The target is an RRM domain-containing protein from Oceanospirillaceae.

Target sequence: MFIRIDQAPADITEQEVMNLFNDSPRVKNILIQGDFDNDQTIVWVRLNVESRAVINGIAEYLNGRYIRGIRLNVSAPLFFNDPWEHEDNKSR

Starting minibinder sequence: MSDEEYRKLIREIRKAVKRVAKKNDIYASWYILLNEDGKPYLRINFYKKTKDGKLELVGETPYFPMKPKALKKIKKEIKKFPEKQ

Folding the sequences together gives this model.
Amino acid sequence: MFIRIDQAPADITEQEVMNLFNDSPRVKNILIQGDFDNDQTIVWVRLNVESRAVINGIAEYLNGRYIRGIRLNVSAPLFFNDPWEHEDNKSR
Amino acid sequence: MSDEEYRKLIREIRKAVKRVAKKNDIYASWYILLNEDGKPYLRINFYKKTKDGKLELVGETPYFPMKPKALKKIKKEIKKFPEKQ
């Protein structure tokens, strides 16, 4: 299941993302995505979590936290295209 | 690599890519993937704005390990886009 972090710092590191999750081994993958024309960065985190209630609780717990003065918008979307599959399929 | 070295590398890559994108009237996005090997990889996508205002993918880099040498490799890849003249 996925967590989305909107409005992340443009230079957010993978370690800063892992720190949000307390270096949890449940983090399977991280995708950090951004545009060079703005400071808006989206982070996708794949968690080894199968409970919707658990994933929603994690998102609520993380939402509104700060990284280097920027307040994060954290959610657990139900329906979306797989961000890794979407990136791989657009290479042509 | 330390967090500060990592952030400096990202900032230098962003600066280099933004310069090329502006010069060539294209847009760029970046993707950093952390896979099971625990190492971050960087990819850059390049887009051109069509007359309809949509963004069309016109190029992309391979994924590179986020290491100090990535800046040099990314600079080499982004030089290919002036070839569209």

All structures and effects on binding described here are computed predictions, not measurements.

The first design changes the binder's isoleucine 32 to methionine and leucine 33 to lysine. On the first strand, Ile32 pairs backbones with target Ile32, while Leu33 rests against target Leu31 and Trp84. Predicted binding is essentially unchanged, and the starting design remains the incumbent. Lys33 loses most of that packing, but Met32 preserves the backbone pairing, which may matter more.

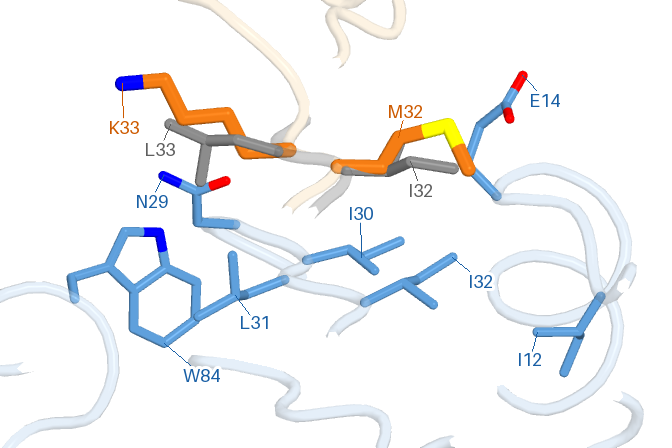
Isoleucine 32 to methionine and leucine 33 to lysine near target Leu31, Ile32 and Trp84, with old side chains gray, new ones orange and target residues blue. Throughout, dashed lines are the polar contacts of just the one model drawn; a bond that most other predictions lack is treated as absent in the text.

Design 2 changes arginine 7 to asparagine and alanine 28 to aspartate. Arg7, on the first helix, forms a salt bridge with target Glu16, and Ala28 packs and pairs backbones with target Phe36. The pair is predicted to diminish binding and is dropped. No reliable pose emerges, but removing positive charge and adding negative charge plausibly suits this acidic surface poorly.

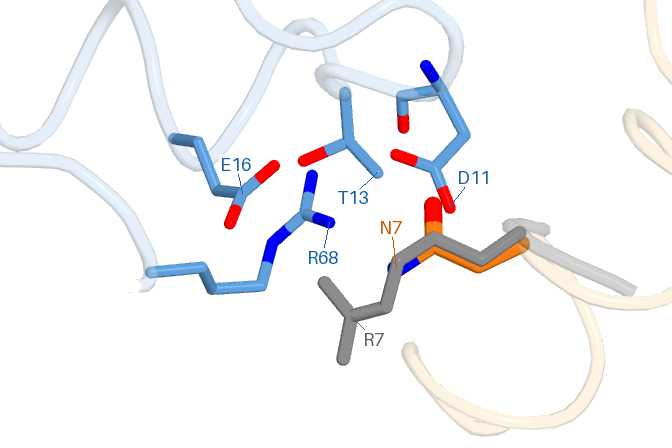
Arginine 7 to asparagine, overlaid on the earlier pose, near target Asp11, Thr13 and Glu16.

Design 3 changes arginine 14 to tyrosine, isoleucine 32 to glycine and leucine 34 to alanine. Arg14 touches target Phe36 and Asp39, Ile32 meets target Ile32, and Leu34 lies against target Glu14 and Ile30. These edits are predicted to diminish binding, so the incumbent stays. The pose is uncertain, though glycine may loosen the strand and alanine offers little packing.

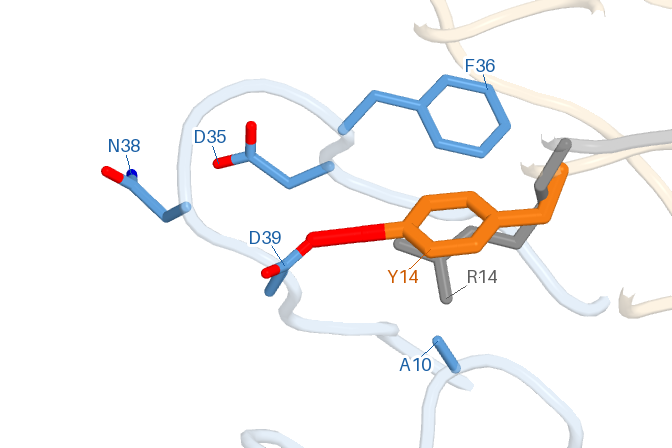
Arginine 14 to tyrosine near target Phe36 and Asp39.

Design 4 changes arginine 7 to lysine and arginine 14 to methionine, replacing the partners of target Glu16 and Asp39. Predicted binding holds level, and neither edit is kept. Both salt bridges disappear, suggesting they are dispensable here, while Lys7 still touches target Asp11 and Met14 covers target Phe36.

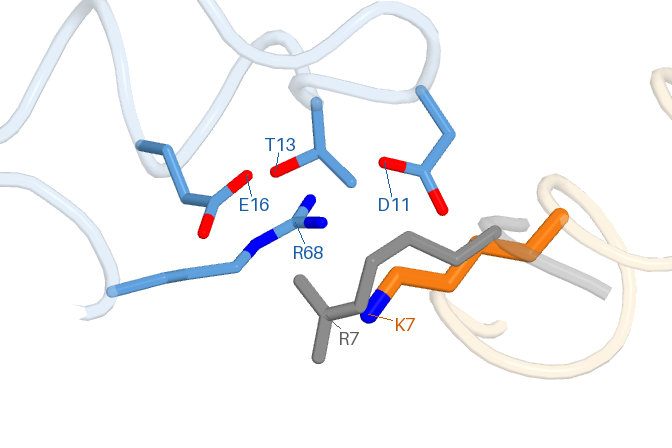
Arginine 7 to lysine near target Asp11, Glu16 and Arg68.

Design 5 changes tyrosine 27 to arginine, tryptophan 30 to tyrosine and leucine 34 to isoleucine. Tyr27 touches target Asp37, Trp30 spans target Ala10, Ile32, Gly34, Phe36 and Thr41, and Leu34 meets target Glu14 and Ile30. The combination is predicted to boost binding greatly and becomes the incumbent. Arg27 forms a salt bridge with target Asp37, Tyr30 hydrogen-bonds to the backbone of target Ala10, and Ile34 retains leucine's contacts. The new polar bonds and isoleucine's preference for strands could each contribute.

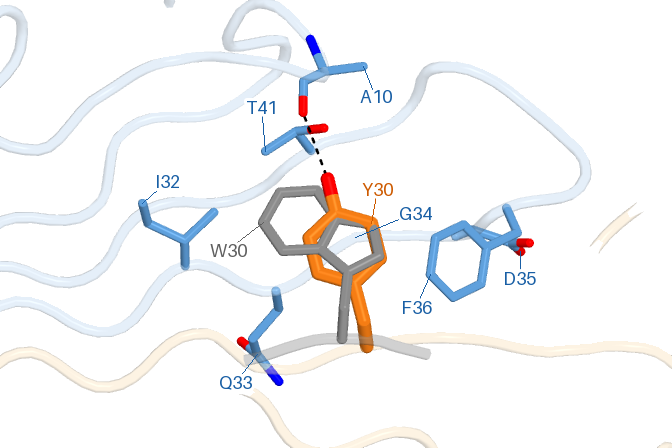
Tryptophan 30 to tyrosine near target Ala10, Gly34 and Phe36.

Design 6 changes tyrosine 6 to leucine, arginine 14 to tyrosine and tyrosine 31 to tryptophan. The old residues touch target Thr13, Phe36, and Leu31 with Gln33, respectively. The set is predicted to diminish binding sharply and is discarded. Trp31 additionally reaches target Glu87, but Leu6 loses contact and Tyr14 lacks arginine's hydrogen bond to the target Phe36 backbone. Binder Asp3 also leaves target Thr13, suggesting a less secure helix.

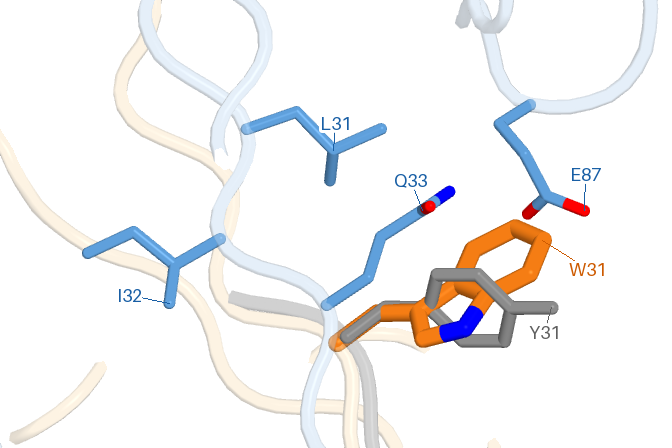
Tyrosine 31 to tryptophan near target Leu31, Gln33 and Glu87.

Design 7 changes lysine 18 to methionine and proline 40 to histidine. Helical Lys18 lies against target Phe36, while Pro40, on the second strand, has no stable contact. This design is predicted to boost binding and replaces the incumbent. Met18 touches target Phe36 and Asp37, and His40 reaches target Glu14. A nonpolar neighbor for the phenyl ring may help, as may the added contact.

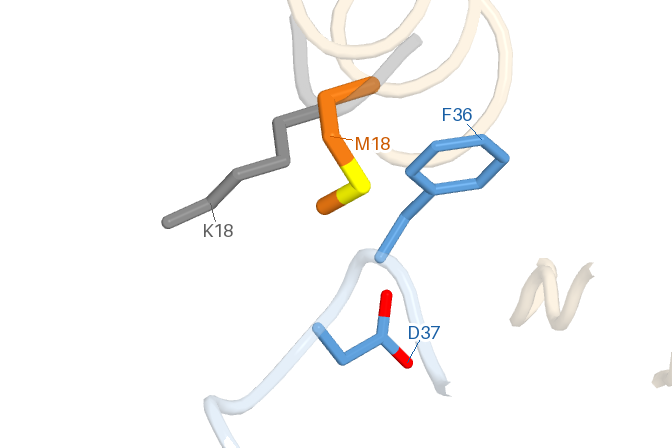
Lysine 18 to methionine near target Phe36 and Asp37.

Design 8 changes isoleucine 10 to leucine and glutamate 60 to glutamine. Ile10 only grazes target Phe36, and Glu60 makes no lasting contact. Together they are predicted to boost binding, and both carry forward. Leu10 now packs against target Phe36, and binder Ala28 gains a backbone hydrogen bond to target Asp37. Closer packing is a likely reason, although Gln60, still out of contact, also removes a charge that the acidic target could repel.

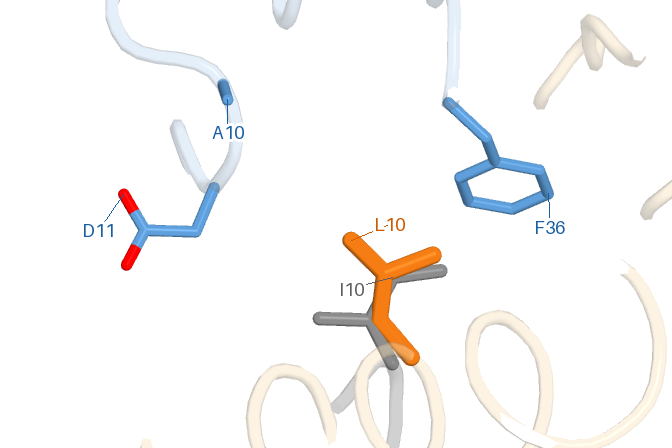
Isoleucine 10 to leucine near target Ala10, Asp11 and Phe36.

Design 9 changes isoleucine 44 to valine and tyrosine 47 to histidine on the second strand. Ile44 brushes target Phe36, and Tyr47 has no regular partner. Predicted binding hardly moves, leaving the incumbent in place. Neither replacement engages the target, consistent with peripheral positions.

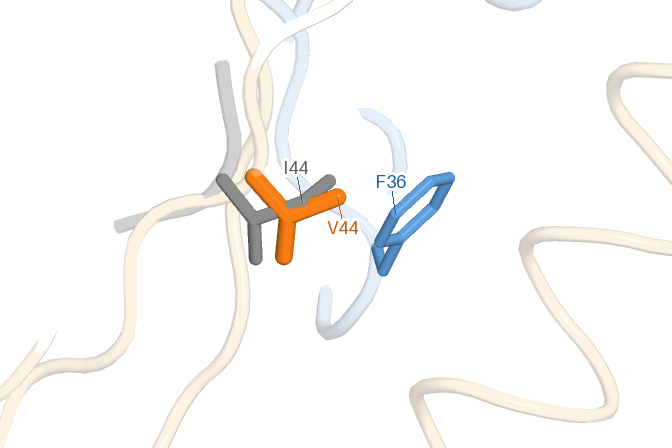
Isoleucine 44 to valine near target Phe36.

Design 10 changes tyrosine 31 to glutamate and tyrosine 63 to tryptophan. Tyr31 covers target Leu31 and Gln33, while Tyr63, in a loop, skims target Pro83 and Glu87. No clear change in binding is predicted, and the edits are set aside. Glu31 hydrogen-bonds to target Gln33, perhaps offsetting the lost ring packing, and Trp63 remains marginal.

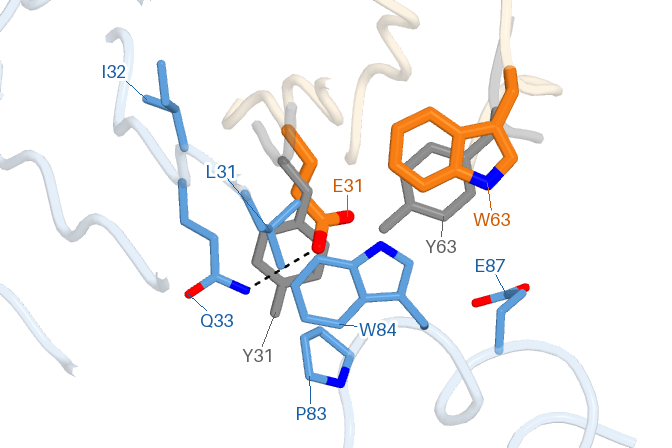
Tyrosine 31 to glutamate and tyrosine 63 to tryptophan near target Leu31, Gln33 and Pro83.

Design 11 changes isoleucine 32 to phenylalanine and asparagine 35 to histidine. Ile32 pairs backbones with target Ile32, and Asn35 lightly touches target Lys28, Asn29 and Trp84. The pair is predicted to diminish binding severely and is rejected. Phe32 adds packing on target Ile32, but binder Ala28 and Glu36 lose backbone bonds to target Asp37 and Lys28. The rings may disturb both ends of the paired strand.

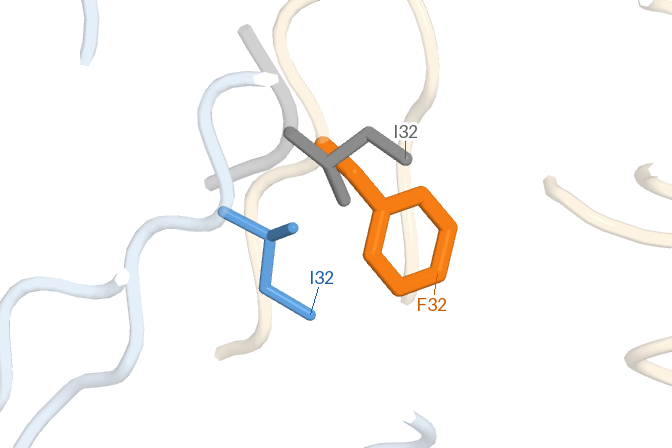
Isoleucine 32 to phenylalanine near target Ile32.

Design 12 changes aspartate 3 to asparagine and arginine 14 to leucine. Asp3 hydrogen-bonds to target Thr13, while Arg14 bonds to target Asp39 and the Phe36 backbone. The edits are predicted to diminish binding greatly, so the incumbent stands. Both replacements keep only packing contacts, and binder Leu10 leaves target Phe36. Because methionine was tolerated at position 14, leucine's branched shape or the lost Thr13 bond may matter more than the salt bridge.

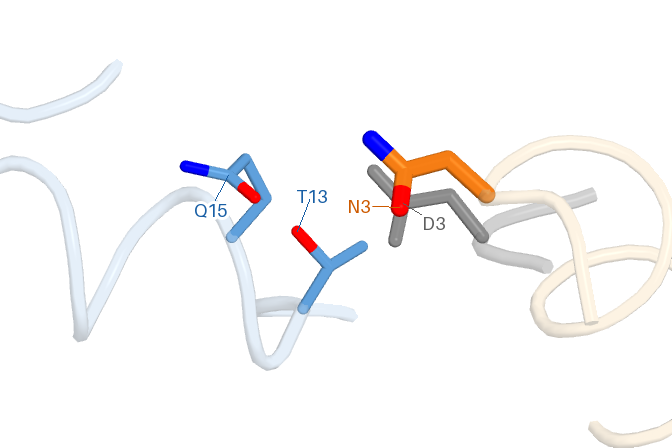
Aspartate 3 to asparagine near target Thr13 and Gln15.

Design 13 changes leucine 33 to glutamate and isoleucine 34 to methionine. Leu33 meets target Leu31 and Trp84, and Ile34 meets target Glu14 and Ile30. This combination is predicted to diminish binding steeply and is abandoned. Glu33 hydrogen-bonds to target Trp84 but leaves Leu31, Met34 keeps its partners, and binder Glu36 loses its backbone pairing with target Lys28. Added negative charge or a more flexible residue 34 could be responsible.

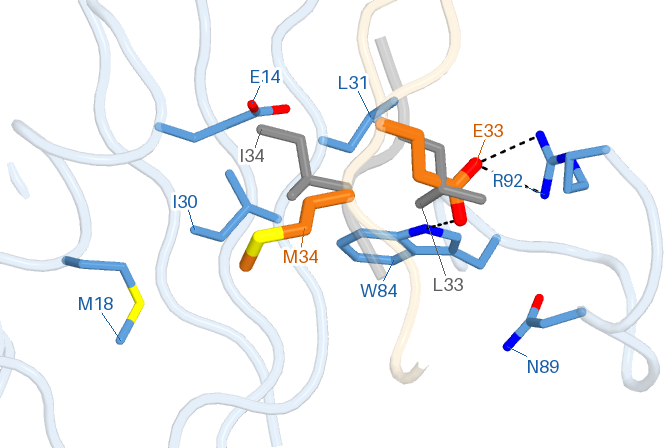
Leucine 33 to glutamate and isoleucine 34 to methionine near target Glu14, Ile30, Leu31 and Trp84.

Design 14 changes arginine 14 to lysine and tyrosine 63 to tryptophan. Arg14 engages target Phe36 and Asp39, while Tyr63 sits at the fringe near target Pro83. Predicted binding stays about the same, as does the incumbent. Lys14 loses the backbone hydrogen bond but keeps the packing and salt bridge, suggesting that a long, unbranched side chain suffices.

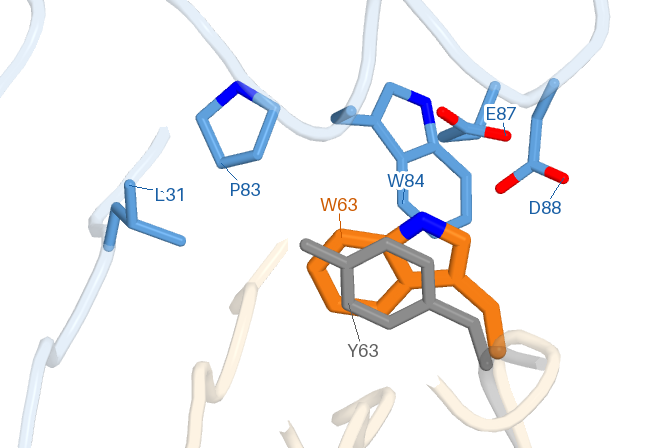
Tyrosine 63 to tryptophan near target Leu31, Pro83 and Asp88.

Design 15 changes isoleucine 32 to valine and tyrosine 63 to phenylalanine, at the backbone pairing with target Ile32 and the slight contact with target Pro83 and Glu87. The predicted effect is neutral, and neither edit is adopted. Phe63 makes no stable contact, while Val32 maintains the pairing, as expected of another strand-favoring residue.

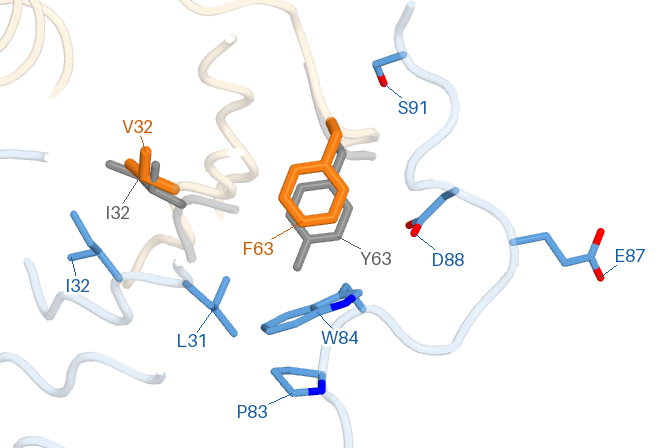
Isoleucine 32 to valine and tyrosine 63 to phenylalanine near target Ile32, Pro83 and Glu87.

Design 16 changes valine 17 to alanine, tyrosine 31 to glutamate and tyrosine 47 to histidine. Val17 touches target Phe36, Tyr31 touches target Leu31 and Gln33, and Tyr47 has no consistent contact. Binding is predicted to be comparable, so the incumbent remains. Ala17 still reaches target Phe36 and Glu31 touches target Leu31, suggesting neither position needs its former bulk.

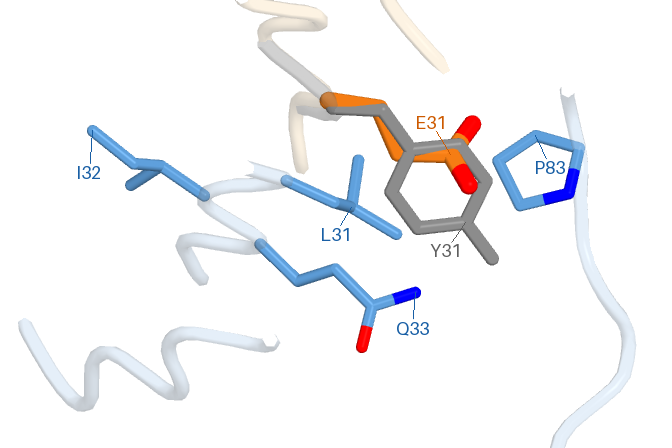
Tyrosine 31 to glutamate near target Leu31 and Gln33.

Design 17 changes arginine 27 to lysine and tyrosine 63 to tryptophan. Arg27 rests against target Asp37, and Tyr63 grazes target Pro83 and Glu87. Predicted binding shows little difference, and the edits are not retained. Lys27 preserves the charge and contact. Trp63 packs against target Pro83, Trp84 and Glu87, but this patch apparently offers little.

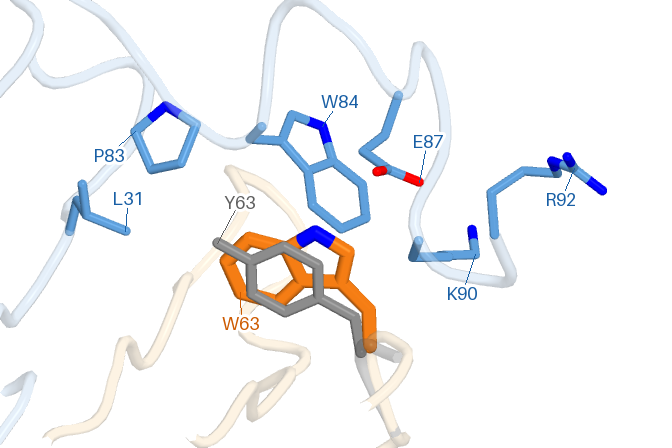
Tyrosine 63 to tryptophan near target Pro83, Trp84 and Glu87.

Design 18 changes arginine 7 to lysine and isoleucine 34 to glutamine. Arg7 forms salt bridges with target Asp11 and Glu16, and Ile34 packs against target Glu14 and Ile30. The pair is predicted to diminish binding markedly and is dropped. Lys7 loses both bridges, Gln34 hydrogen-bonds to target Glu14 but stops packing on Ile30, and binder Glu36 loses its bonds to target Lys28. Lys7 was tolerated earlier, which points toward position 34, although that was in a different background.

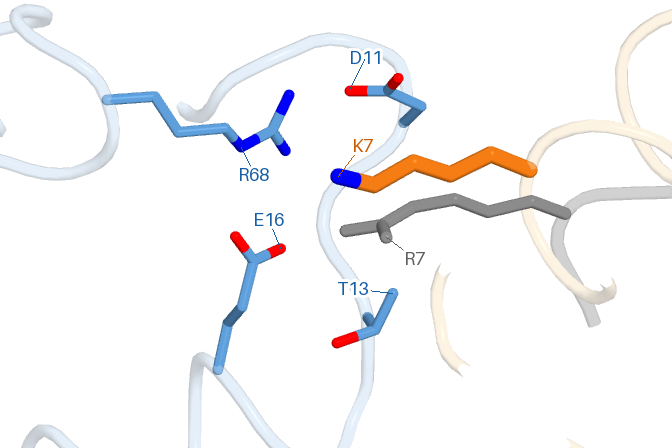
Arginine 7 to lysine near target Asp11, Glu16 and Arg68.

Design 8 is the best overall, combining Leu10, Met18, Arg27, Tyr30, Ile34, His40 and Gln60. It is predicted to bind far better than the starting design, with a confidently modelled interface.

Final sequence: MSDEEYRKLLREIRKAVMRVAKKNDIRASYYILINEDGKHYLRINFYKKTKDGKLELVGQTPYFPMKPKALKKIKKEIKKFPEKQ

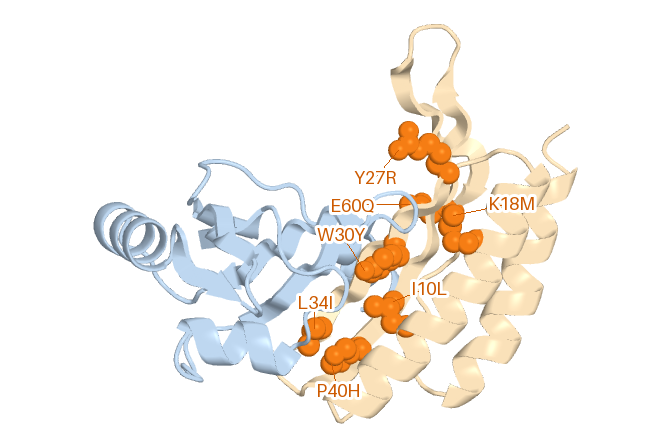
The final complex, with the target pale blue, the binder pale orange and side chains that differ from the start as orange spheres.

The predictions favor a binder strand that pairs through residues 28, 30, 32, 34 and 36 with target Phe36, Gly34, Ile32, Ile30 and Lys28, respectively. Along it, they favor alanine at 28, tyrosine at 30 to bond with target Ala10, a medium aliphatic residue at 32 and isoleucine at 34. On the helix, Leu10, a small nonpolar residue at 17 and Met18 gather around target Phe36, alongside a long, unbranched residue at 14. Arg7 and a basic residue at 27 complement nearby target carboxylates, while Asp3 and Tyr6 meet target Thr13 and His40 meets target Glu14. Positions 44, 47 and 63 appear permissive, and 31 accepts glutamate.

The predictions disfavor designs with aspartate at 28, glutamate at 33, glycine or phenylalanine at 32, tyrosine or leucine at 14, or alanine, methionine or glutamine at 34. Each of these appeared alongside other edits, so individual effects remain inferences. The recurring warning is a loss of backbone pairing at the strand's ends, even where a new side chain gains contacts.